Designing a minibinder against a single-stranded DNA-binding protein

The target is a single-stranded DNA-binding protein from Erysipelotrichia, possibly one domain of it: MISDVFLTGRITKVLNKTTRYVEVERLVPDQGKYVVDNIPVSFWNKEPNSFFMKLNEGTLIVLRGRIQNEEQFGIIVIAEQLAVLGEKSLQPQGG

The starting minibinder is: DESDYLLSESILDNFFERFERQLGRHGKRFFIMFLIRILRELLRAGNRRAMRRVIRMARRVVRRRMGDNPEMMRMFRRELREVMREAQ

Predicted starting complex, target first:
């Protein structure tokens, strides 16, 4: 079995020098309302100065990648292709 | 620049190829649903400009990749219309 991960979501806090959380909303209307998952994501080149690490919190992204087992963190997503969904909103950001 | 990371038609093409490779006959349907998910994220963010840009790119990719598949084109148009209605 091969794994491919496709995620769209919002970049949130930094976990470490190469890893950020991506907030992914589940659309499964289970017993609870919608649930938010915070998925640890590293870009494949693992550069601390990468554009990925410099993206502002709240930036909407889409990515394709793979699952990797990291000894310190368990399962993380390695982003192999990542794109910002659009320019920053032309509307004022809520606060 | 940051423009090098902006979602583009070529990135969507690469996603489509990956969906086809991984999901075979289901790849087209799942690609459409993924496109719709992206549009809904943009709608929730209120980024109408980006949403229209992504719609334009999605239409071009879908036409190019599955334009000879009437059922997939019908599904895409239906799903897109529902998102557009939600945007109103």
């Amino acid at each position: 079995m091969i794994s491919d991960v496709f995620l769209t979501g919002r970049i949130t806090k930094v976990l470490n020098k190469t890893t950020r959380y991506v907030e992914v909303e589940r659309l499964v209307p289970d017993q609870g309302k919608y649930v938010v998952d915070n998925i640890p994501v590293s870009f494949w080149n693992k550069e601390p100065n990468s554009f990925f690490m410099k993206l502002n919190e709240g930036t909407l992204i889409v990515l394709r990648g793979r699952i990797q087992n990291e000894e310190q963190f368990g399962i993380i997503v390695i982003a192999e292709q990542l794109a910002v969904l659009g320019e920053k909103s032309l509307q004022p950001q809520g606060g | 620049d940051e423009s090098d990371y902006l979602l583009s038609e070529s990135i969507l093409d690469n996603f489509f190829e990956r969906f086809e490779r991984q999901l075979g006959r289901h790849g087209k349907r799942f690609f459409i649903m993924f496109l719709i998910r992206i549009l809904r994220e943009l709608l929730r963010a209120g980024n109408r400009r980006a949403m229209r840009r992504v719609i334009r790119m999605a239409r071009r990719v879908v036409r190019r990749r599955m334009g000879d598949n009437p059922e997939m084109m019908r599904m895409f148009r239906r799903e897109l219309r529902e998102v557009m209605r939600e945007a109103q």

All structures and binding effects here are computed, and only experiments could confirm them.

What do the binder replacements p.Tyr5Trp/p.Arg18Trp/p.Asn47His do? The mutant ranks worse, so the starting design remains the incumbent, the best so far. Tyr5 lay against target Phe51, and Arg18 formed a salt bridge with target Asp4, which tryptophan cannot do. With no reliable pose for the mutant, the cause stays uncertain.

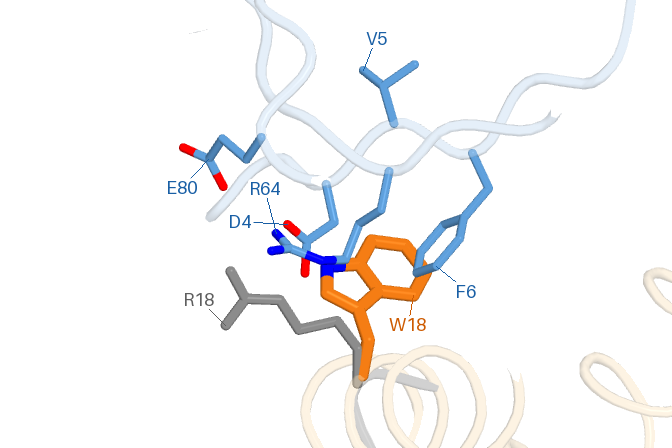
The p.Arg18Trp replacement overlaid on the earlier pose near target Asp4, Phe6 and Arg64, with the old side chain gray, the new one orange and target residues blue. Here and below, any dashes link polar atoms that lie close in one sampled model; the description keeps to bonds found in a majority of the models.

How does p.Ser8Leu/p.Asn47Phe fare? Predicted binding is greatly improved, and this becomes the incumbent. Ser8, in the first helix, had no steady partner, whereas leucine reaches target Val62. In a binder loop, Asn47 only grazed the target, while phenylalanine rests on target Leu85 and Gly86. Both plausibly bury more nonpolar surface. The pose also shifts: binder Tyr5 and Leu7 lose their backbone hydrogen bonds to target Val84, binder Asp4 bonds there instead, and binder Ser10 bonds to target Gln81.

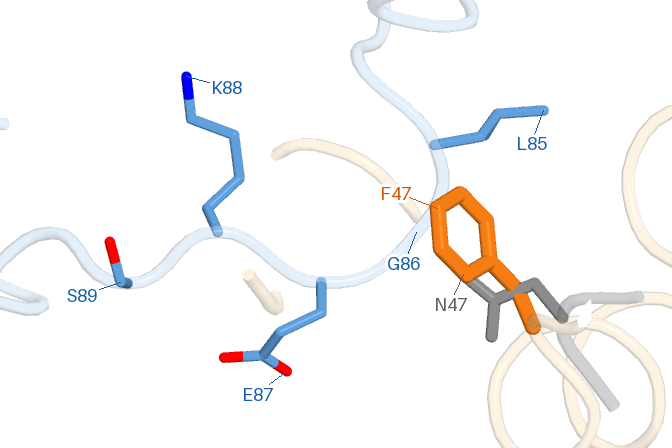
The p.Asn47Phe replacement beside target Leu85, Gly86 and Glu87.

What follows from p.Asp4Asn/p.Phe30Pro/p.Arg48Thr? The modelled interface deteriorates sharply. Binder residue 4 loses its hydrogen bond to target Val84, and the pose moves, taking Leu8 off target Val62. Positions 30 and 48 have no steady contacts before or after, but proline may distort the second helix.

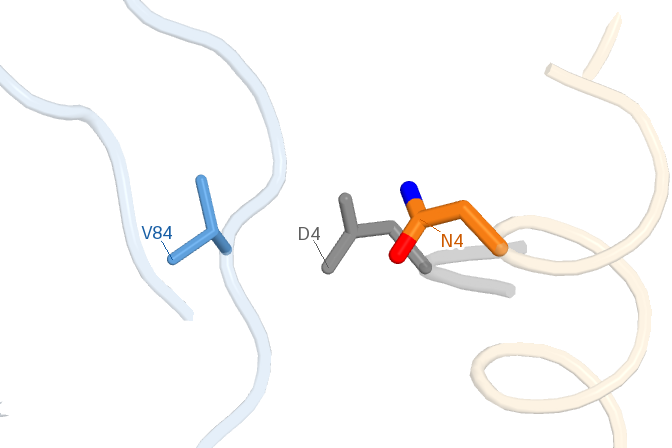
The p.Asp4Asn replacement near target Val84, with the old binder overlaid on the new pose.

Where does p.Asn14Ala/p.Phe15His/p.Leu42Ala rank? It ranks far worse and yields no dependable pose. Binder Asn14 and Phe15 both touched target Phe6, while Leu42 covered target Leu60 and Leu85. Smaller or more polar side chains probably cover these nonpolar patches poorly.

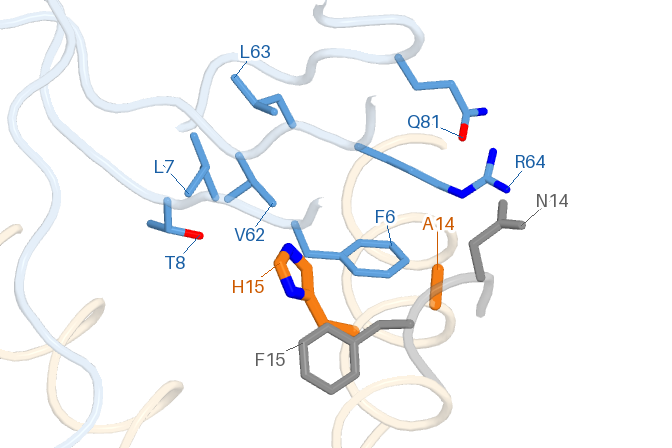
The p.Asn14Ala/p.Phe15His replacements near target Phe6, Arg64 and Gln81.

What about p.Phe15His/p.Glu41Asn? This pair is predicted to weaken binding greatly. His15 still meets target Phe6, though with a more polar ring. Binder residue 41 gives up a salt bridge to target Arg10, sheds a like-charge approach to target Glu25, and gains a hydrogen bond to target Thr8. Either replacement could be responsible.

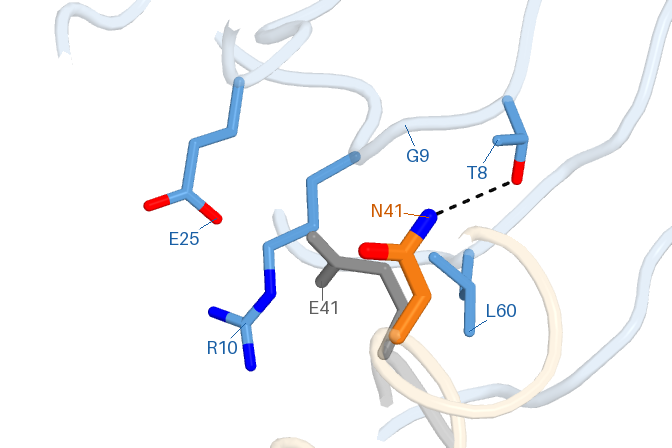
The p.Glu41Asn replacement among target Thr8, Arg10, Glu25 and Leu60.

How does the complex respond to p.Asp4Glu/p.Ile11Gln/p.Ala50Val? The mutant is predicted to destabilize it severely, and no pose can be trusted. Binder Ile11 nestled among target Phe6, Val62, Leu63, Arg64 and Gln81, a largely nonpolar site likely to disfavor glutamine. Lengthening binder Asp4 may also spoil its bond to target Val84, while Ala50 was peripheral.

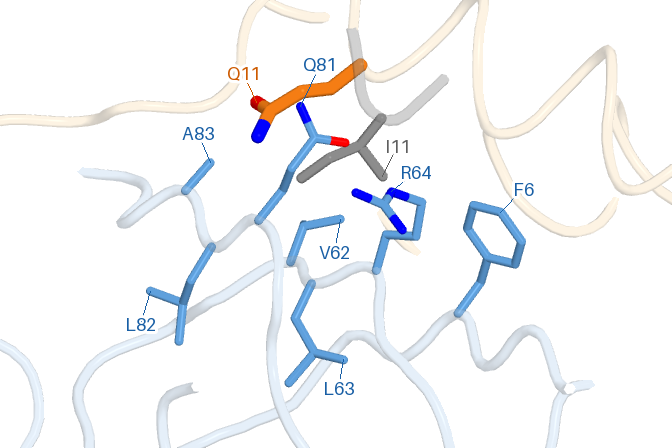
The p.Ile11Gln replacement overlaid on the earlier pose near target Phe6, Val62 and Arg64.

What comes of p.Asp4Asn/p.Leu7Ile/p.Glu41Asn? The modelled interface improves, and the incumbent takes all three. Binder Asn4 keeps the hydrogen bond to the backbone of target Val84 and adds contact with target Ala83, which Ile7 touches as leucine did. Asn41 again trades charged neighbors for a bond to target Thr8, and Phe47 now reaches target Leu60. Credit cannot be divided, but the earlier setbacks containing Asn4 or Asn41 now point toward their companion replacements.

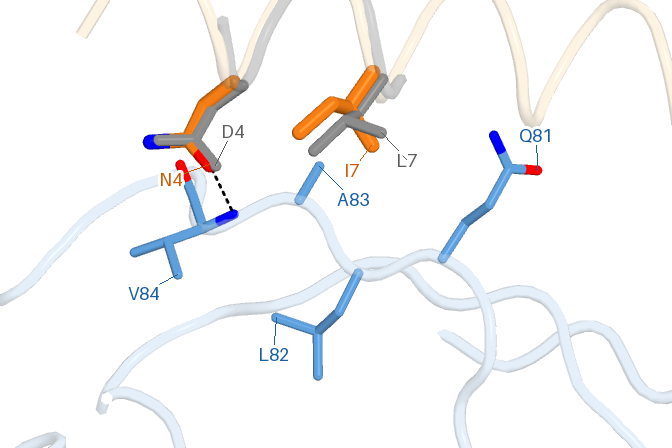
The p.Asp4Asn/p.Leu7Ile replacements beside target Ala83 and Val84.

What is the effect of p.Arg18Tyr/p.Phe19Tyr? It is predicted to strengthen binding, and both tyrosines join the incumbent. Binder residue 18 loses its salt bridge with target Asp4 but now lies against both that residue and target Phe6. Tyr19 retains phenylalanine's contact with Phe6. Fuller enclosure of this target ring may outweigh the lost charge pair.

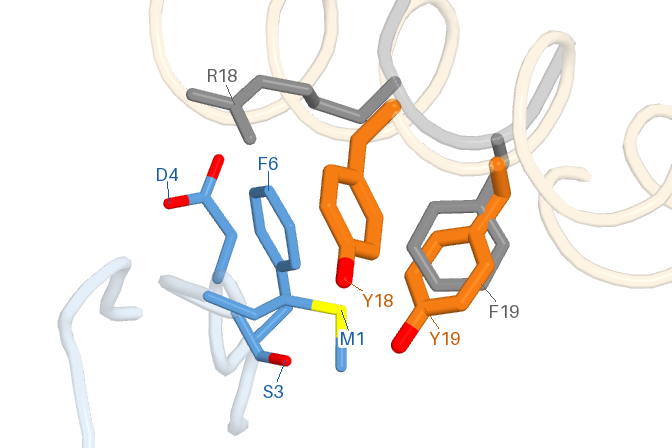
The p.Arg18Tyr/p.Phe19Tyr replacements near target Asp4 and Phe6.

How does p.Asn14Ala/p.Tyr18Ser compare? Predicted binding is essentially unchanged, and the incumbent stays. Ala14 loses asparagine's hydrogen bond to target Gln81 but still touches target Phe6 and Arg64. Ser18 remains against Phe6 and hydrogen-bonds to target Asp4, so a ring at binder position 18 seems optional.

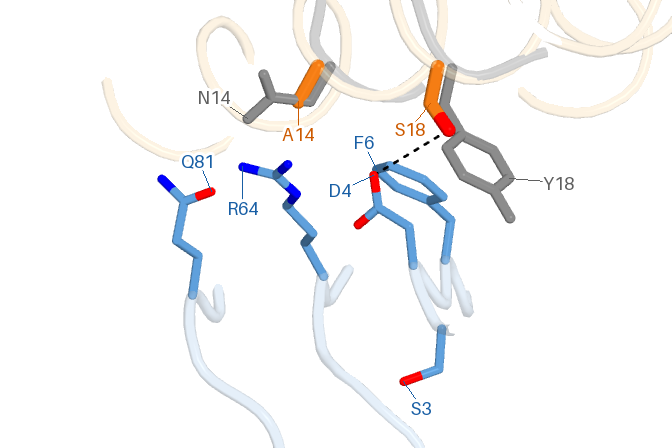
The p.Asn14Ala/p.Tyr18Ser replacements near target Asp4, Phe6, Arg64 and Gln81.

And p.Asn14Ala/p.Met51Leu/p.Met57Leu? The mutant ranks about level with the incumbent and is not adopted. Positions 51 and 57, in the binder's third helix, make no steady target contact as methionine or leucine. The bond from binder Asn14 to target Gln81 again appears dispensable.

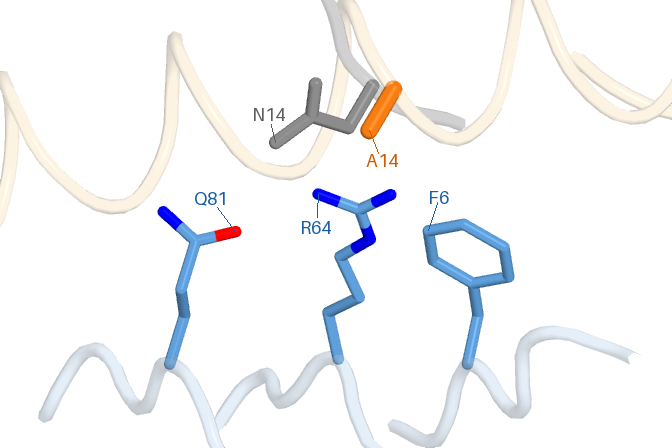
The p.Asn14Ala replacement near target Phe6, Arg64 and Gln81.

What happens with p.Phe15Leu/p.Phe34Arg? Predicted binding is greatly reduced. Binder Phe34 spanned target Phe6, Leu7, Thr8 and Val62; arginine keeps only Phe6, adding a hydrogen bond to its backbone. Leu15 still touches that residue, but Tyr19 leaves it, and binder Arg37 loses target Thr8. A flexible, charged side chain probably substitutes poorly for the ring at 34, though Leu15 may contribute.

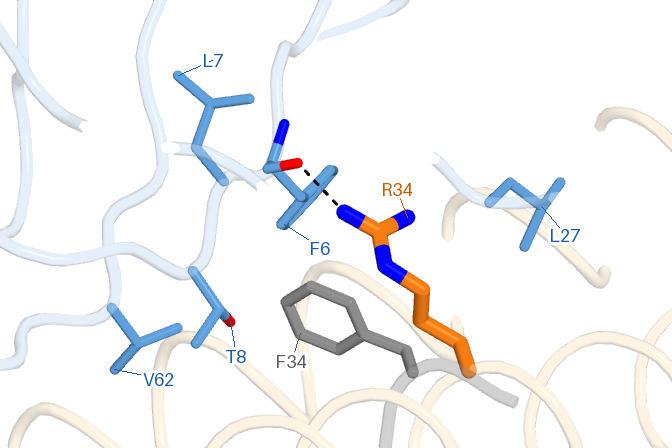
The p.Phe34Arg replacement near target Phe6, Leu7, Thr8 and Val62.

Where does p.Phe15His/p.Leu42Ala stand? It ranks far worse. His15 stays against target Phe6, while Ala42 loses leucine's contact with target Leu85 and merely brushes target Leu60. Each mutant containing His15 has fallen steeply, suggesting that this position prefers a nonpolar ring, although histidine never appears alone.

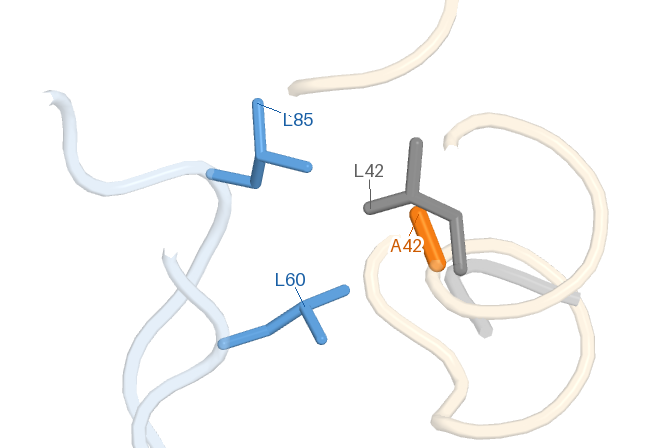
The p.Leu42Ala replacement near target Leu60 and Leu85.

What does p.Asn4Asp/p.Leu8Ser bring? It is predicted to destabilize the complex heavily, leaving no credible pose. Binder Asn4 bonded to target Val84, and Leu8 lay across target Val62 and Leu85. Since an earlier incumbent accommodated Asp4, shrinking the leucine to a polar serine is the likelier cause.

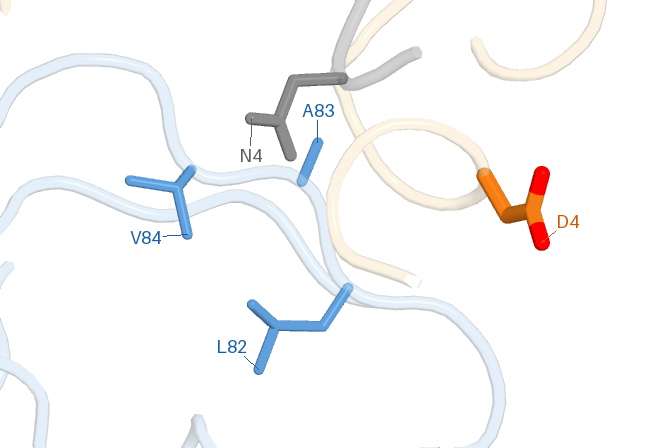
The p.Asn4Asp replacement overlaid on the earlier pose beside target Ala83 and Val84.

How does p.Asn14Tyr/p.Tyr19Met turn out? The modelled interface deteriorates. Tyr14 hydrogen-bonds to target Asp4 instead of target Gln81, but Met19 has no steady contact, and binder Ile11 also loses target Phe6. Thinner packing around that ring may cost more than the new bond provides.

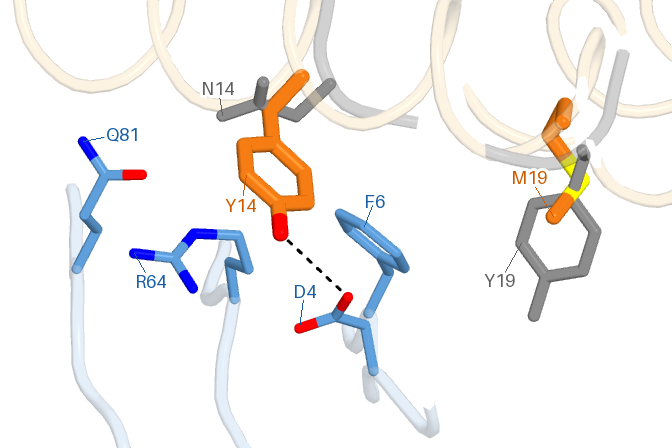
The p.Asn14Tyr/p.Tyr19Met replacements near target Asp4, Phe6 and Gln81.

What results from p.Arg37Leu/p.Arg44Trp/p.Ala45Val? This trio is predicted to weaken binding substantially. Both binder arginines formed salt bridges with target Glu25, and Arg37 also bonded to the backbone of target Arg26. Leu37 keeps only its contacts with target Thr8 and Leu27, Trp44 finds no stable partner, and Val45 stays marginal. Phe47 also leaves target Leu60. Depriving Glu25 of both binder charge partners is a plausible explanation.

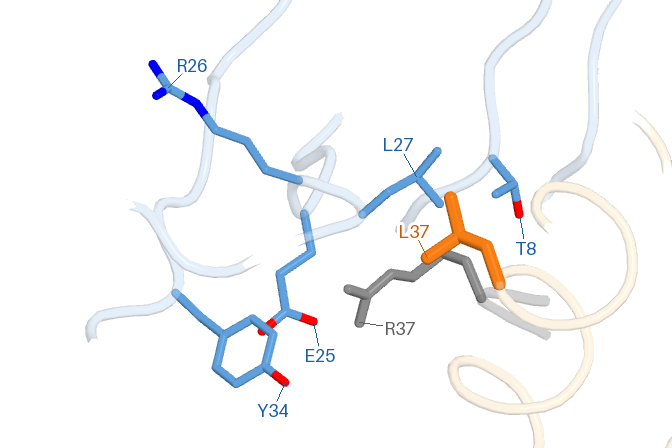
The p.Arg37Leu replacement near target Thr8, Glu25, Arg26 and Leu27.

What does p.Met33Ile/p.Arg44His do? Predicted binding is about the same, so the incumbent stands. Ile33 touches target Leu27 as methionine did. His44 gives up the salt bridge to target Glu25, while binder Ala45 gains contact with target Leu60. This suggests that Arg44 is expendable while Arg37 remains.

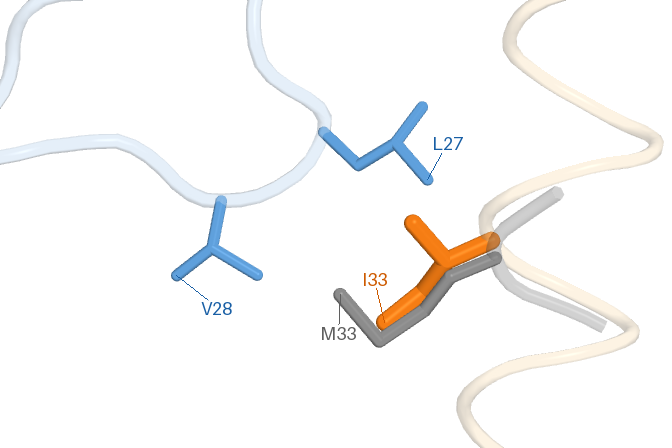
The p.Met33Ile replacement beside target Leu27 and Val28.

The best design carries p.Asp4Asn/p.Leu7Ile/p.Ser8Leu/p.Arg18Tyr/p.Phe19Tyr/p.Glu41Asn/p.Asn47Phe and ranks far better than the start, with a confidently predicted interface. Its sequence is: DESNYLILESILDNFFEYYERQLGRHGKRFFIMFLIRILRNLLRAGFRRAMRRVIRMARRVVRRRMGDNPEMMRMFRRELREVMREAQ

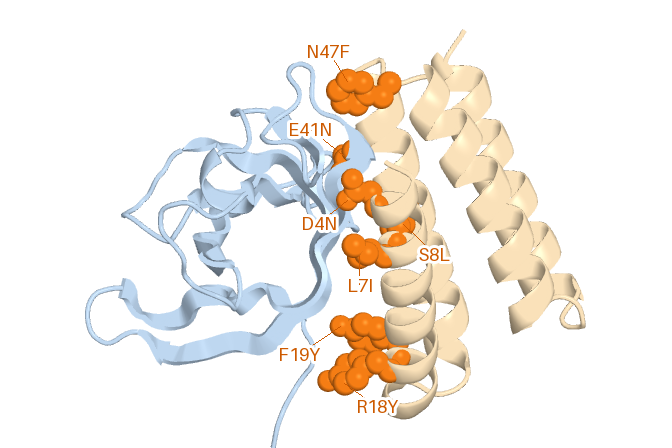
The final complex, with the target pale blue, the binder pale orange and side chains that differ from the start as orange spheres.

The predictions favor nonpolar cover for the target's strands, though grouped replacements make each position's role an inference. Binder Leu8, Ile11, Ile38 and Leu42 supply aliphatic side chains around target Val62 and Leu85, with Phe47 over target Leu60 and Gly86. Rings at binder positions 15, 19 and 34 suit target Phe6. At the edges, the models favor binder Arg37 pairing with target Glu25, and accommodate asparagine at 4, bonded to the backbone of target Val84, and at 41. Binder positions 14, 18, 33 and 44 tolerate some change. The predictions disfavor small or polar residues at 8, 11 and 42, loss of the rings around target Phe6, proline at 30, and removal of both arginines facing target Glu25.